Designing a minibinder against Internal virion protein A

This site on Internal virion protein A poses a mixed chemical problem. Aromatic rings lie among charged side chains and exposed backbone, so a binder has to cover greasy surface while accommodating polar groups that would otherwise pair with water.

The target sequence is: MILTATTPDMLEETVRYISPNDLEEFNKMQAGRDLKATLLKSLGPTSMSIIHNGRVLASGGSNECLWFVTTRWVDTLTPKERVQMLRLLKGHLEVCRATMPADQLSNFVYEHNQPHRRLLDALGARYGFYQEYSPAGFPFRQFWL

The starting design, an 86-residue minibinder, is: VSNDELSKKEIKEIEKRALKKASKIKLRSAEDQFKVDKLFHEAHEEIKEKLGPSEAVKKGLRELRKKRRKKFPGGGEDFVYVSDWD

All structures and binding effects here are computed, and only experiments could confirm them.

The binder's second helix lies against target R126, F129, Y130 and W144. Its third helix reaches target E132 and Q142, and its tail follows the strand around target Y133. Each design is compared with the parent, the best design so far, and its mutations are kept only if it improves on that parent.

The first design puts D37M+R69V on the target, a probable large impairment. In the parent, binder D37 hydrogen bonds to the backbone of target F129, while binder R69 pairs with target E132 and Q142. Neither hydrophobic replacement can make those bonds, and no reliable pose emerges. Either mutation could be responsible.

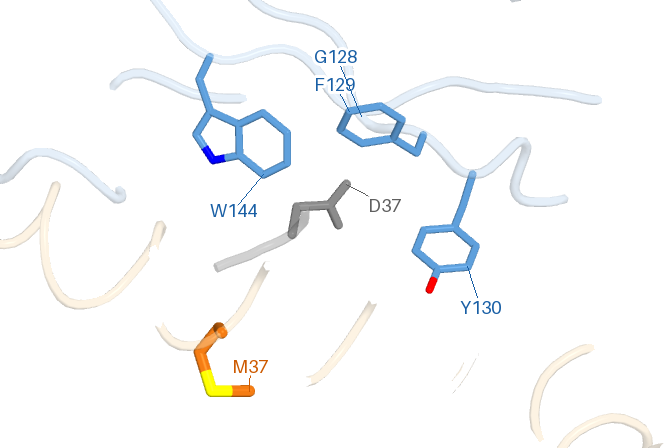
D37M overlaid on the parent's pose, with the old side chain in gray, the new one in orange, and target G128, F129, Y130 and W144 in blue. These views use one predicted model apiece and draw its polar contacts as dashes; some don't hold up in repeat predictions, and the text doesn't count them.

The predicted grip of the K38G variant loosens. Binder K38, in the second helix, rests against target F129. Glycine removes that side chain and tends to destabilize helices, and either effect may explain why the binder's placement becomes uncertain.

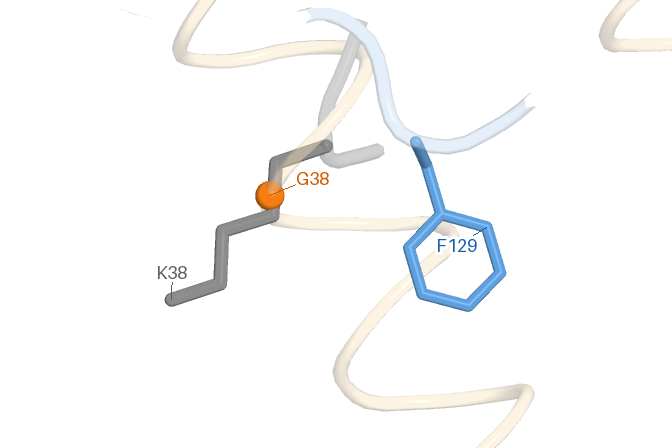
K38G beside target F129.

Given D37V+R65N, the binder will likely bind much worse. Valine cannot reproduce the bond from D37 to the target backbone. Asparagine is shorter than binder R65, which reaches from the third helix to target Y130 and E132. With no dependable pose and both changes made together, their effects cannot be separated.

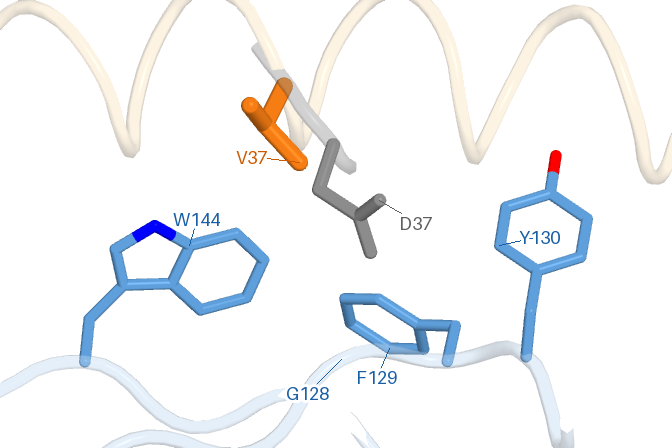
D37V overlaid on the parent's pose near target F129, Y130 and W144.

Under H41M, predicted affinity drops sharply. Binder H41, in the second helix, nestles against target F129 and Y130, whereas the variant finds no convincing fit. A flexible thioether is presumably a poor substitute for a compact, polar ring.

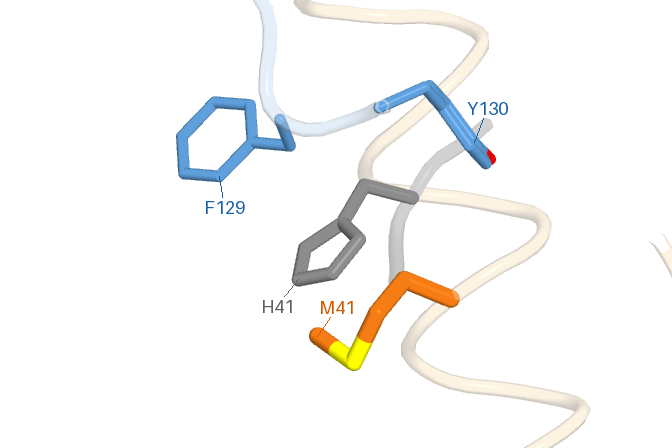
H41M overlaid on the parent's pose near target F129 and Y130.

The A30W variant is likely to bind far less avidly than the parent. Binder A30 sits at the start of the second helix, against target W144 and L145. The variant cannot be placed with confidence, which suggests that an indole is too bulky for this spot.

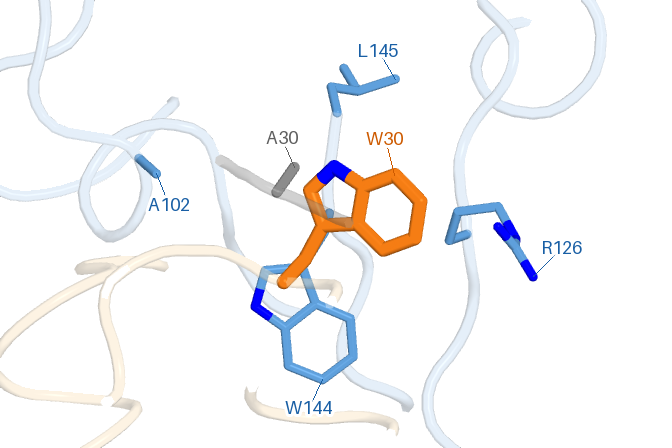
A30W overlaid on the parent's pose near target A102, R126, W144 and L145.

D37I+D78K seems to hurt predicted binding badly. Isoleucine removes the carboxylate that bonds to the backbone of target F129, and lysine reverses the charge of a tail residue that touches target P135. No trustworthy pose remains to show which matters more.

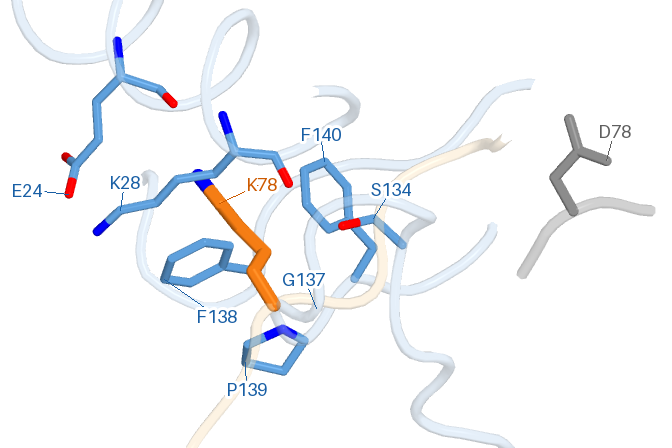
D78K overlaid on the parent's pose near target E24, K28, S134 and F140.

F34D is a probable wash for computed binding. Binder F34, in the second helix, leans on target R126 and F129. Aspartate gives up F129 but forms a salt bridge with R126, so charge pairing may compensate for lost aromatic packing. The parent stays.

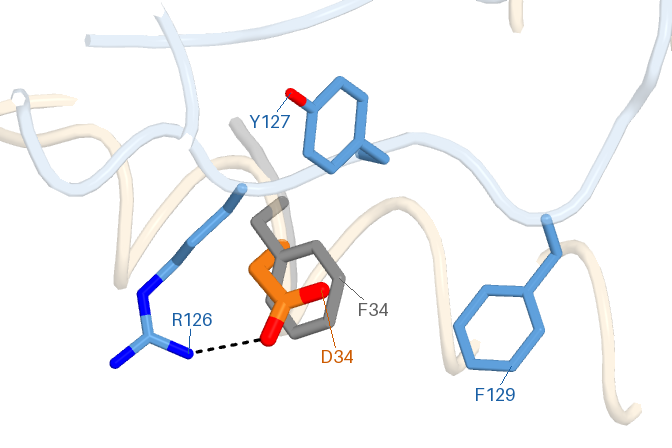
F34D beside target R126, Y127 and F129.

The modelled grip of the D37T+F79H variant loosens greatly, leaving no clear pose. Binder F79, in the tail, fills a patch that includes target M29, F108, Y133 and F140. Histidine may be too polar for that setting, but the simultaneous loss of the D37 carboxylate could also explain the result.

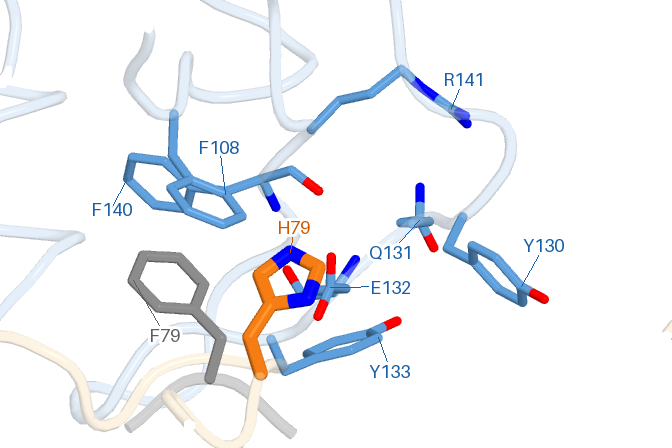
F79H overlaid on the parent's pose near target F108, E132, Y133 and F140.

Given S29M+H44A, the binder is expected to bind no differently. Binder S29, in a loop, only grazes target A102, and methionine finds no lasting partner. Alanine gives up most of binder H44's contact with target Y130. The pose shifts, trading contacts at target R126 and W144 for others at E94, R97 and A98, which may offset the loss.

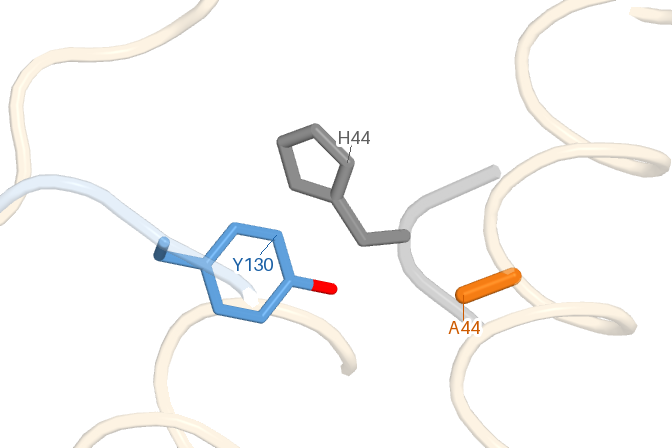
H44A beside target Y130.

Under D37K+H41W, computed affinity falls steeply and the pose becomes unreliable. Both binder positions face target F129 and Y130. Lysine puts a positive charge where a hydrogen bond acceptor stood, and tryptophan enlarges the ring one helical turn away. Either could disrupt the fit.

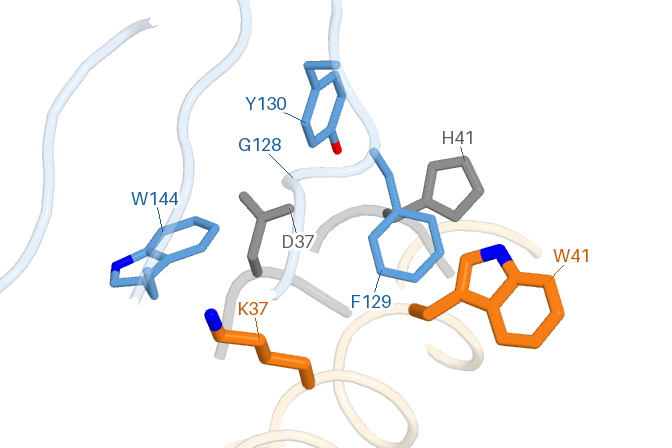
D37K+H41W overlaid on the parent's pose near target G128, F129, Y130 and W144.

The H41T variant is predicted to bind far less avidly than the parent, with no settled pose. Threonine is polar, but short and branched, and probably cannot cover target F129 and Y130 as histidine does. Polarity alone appears insufficient.

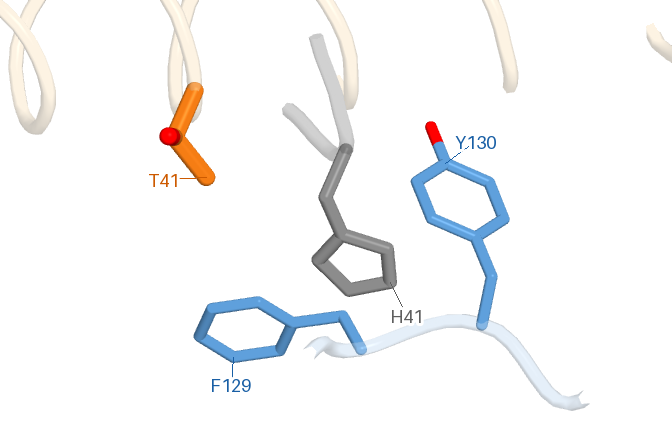
H41T overlaid on the parent's pose near target F129 and Y130.

R69L seems neutral for predicted binding. Binder R69, in the third helix, loses its salt bridge to target E132 and hydrogen bond to Q142, and leucine merely brushes those residues and F108. These polar bonds may be worth little once the cost of shedding water is paid.

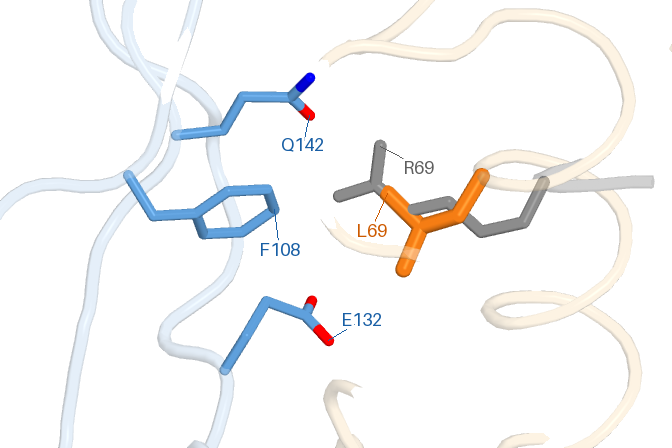
R69L beside target F108, E132 and Q142.

H41F is a probable large impairment to modelled binding. Phenylalanine still offers a flat ring to target F129 and Y130, yet no credible pose results. Taken with the methionine and threonine variants, this suggests that the position needs histidine's shape and polarity together.

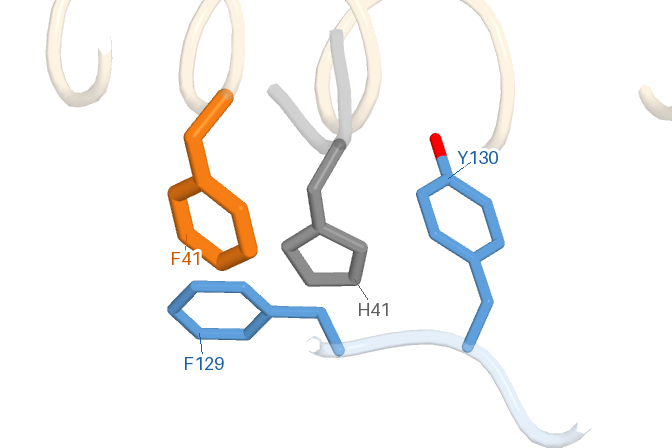
H41F overlaid on the parent's pose near target F129 and Y130.

The predicted grip of the D37A+F79L variant loosens severely, and its placement is uncertain. Alanine's side chain cannot bond to the backbone of target F129, while leucine offers no aromatic face to target F108 and F140. Every design that replaces binder D37 has fared far worse, which implicates it, although none changes it alone.

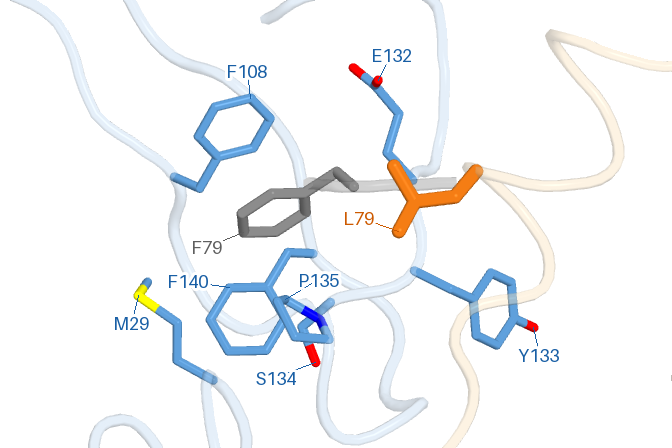
F79L overlaid on the parent's pose near target M29, F108, Y133 and F140.

Given L27I+F34Y, the binder is expected to bind better. Binder loop residue 27 only skims target A102 before and after. Tyrosine keeps phenylalanine's packing against target R126 and F129, and binder A30 now reaches R126 too. These small changes do not clearly explain the gain or assign it to either mutation. Both pass into the new parent.

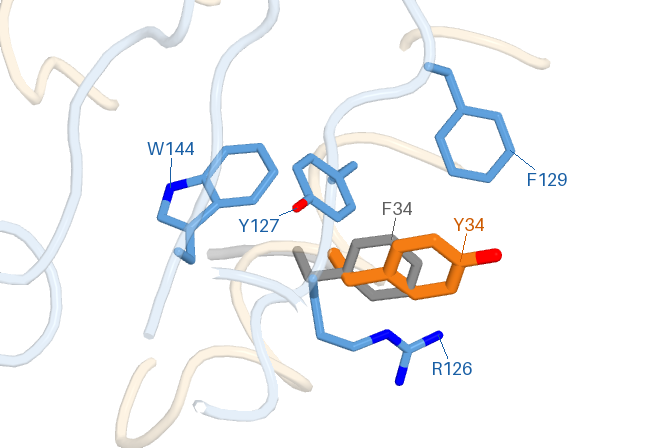
F34Y beside target R126, Y127, F129 and W144.

Under R65M, predicted affinity climbs sharply. Binder residue 65 gives up its salt bridge with target E132 but stays against Y130, where methionine plausibly covers the ring without burying a charge. Elsewhere, binder Q33 gains hydrogen bonds to target W144 and the backbone of A102. Binder F40 and H41 lose their backbone bonds to target Y130, and H41 bonds to it through its side chain instead. R65M joins the parent.

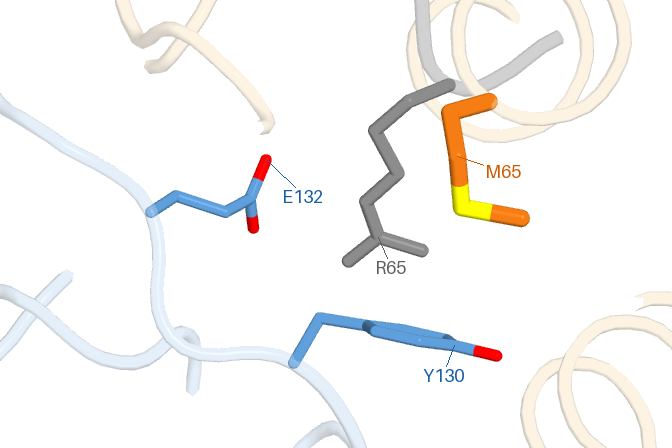
R65M beside target Y130 and E132.

The Q33E+F40E variant is predicted to bind less avidly than the parent. Binder E33 still touches target W144 but loses the hydrogen bonds to it and to A102, perhaps because glutamate lacks glutamine's donor group. Farther along the second helix, binder E40 and H41 regain backbone bonds to target Y130, while the H41 side-chain bond disappears. Either mutation may carry the cost, and neither is kept.

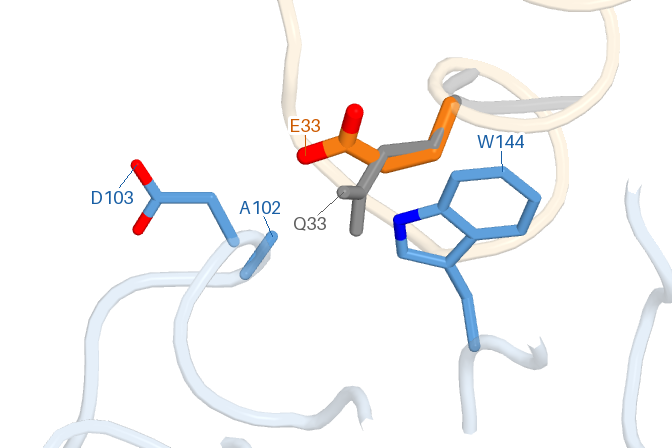
Q33E beside target A102, D103 and W144.

F72L seems to help computed binding. In the loop after the binder's third helix, leucine keeps both the backbone bond to target Q142 and the packing against W144. Binder Y34 now also reaches W144, and binder H44 gains a hydrogen bond to target Y130, so the smaller side chain may let the second helix settle better. F72L is kept.

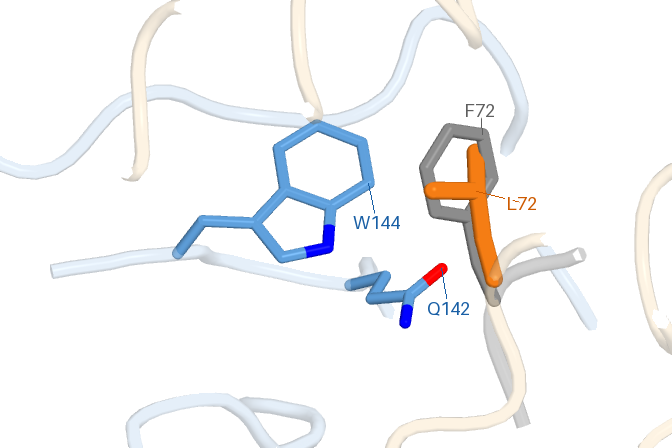
F72L beside target Q142 and W144.

The best design overall carries L27I+F34Y+R65M+F72L. It is predicted to bind far better than the start, and its interface is modelled with confidence.

Its sequence is: VSNDELSKKEIKEIEKRALKKASKIKIRSAEDQYKVDKLFHEAHEEIKEKLGPSEAVKKGLRELMKKRRKKLPGGGEDFVYVSDWD

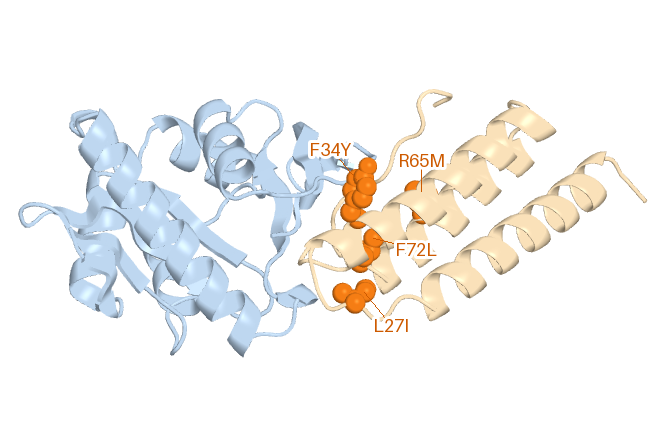
The final complex, with the target in pale blue, the binder in pale orange and the side chains that differ from the start as orange spheres.

The predictions favor a binder built around target F129, Y130 and W144. On the second helix, that means histidine at 41, a small residue at 30 and a side chain that can pack at 38. Aspartate at 37, glutamine at 33 and the tail's phenylalanine at 79 also look worth keeping, though their evidence comes from paired mutations. Methionine at binder position 65 suits target Y130, and leucine at 72 suits target W144. Tyrosine at 34 is favored alongside isoleucine at 27, while the salt bridge from binder position 69 appears dispensable. The changes to avoid are bulk at 30, glycine at 38, loss of the carboxylate at 37, glutamates at 33 and 40 together, and any of the tested replacements for binder H41.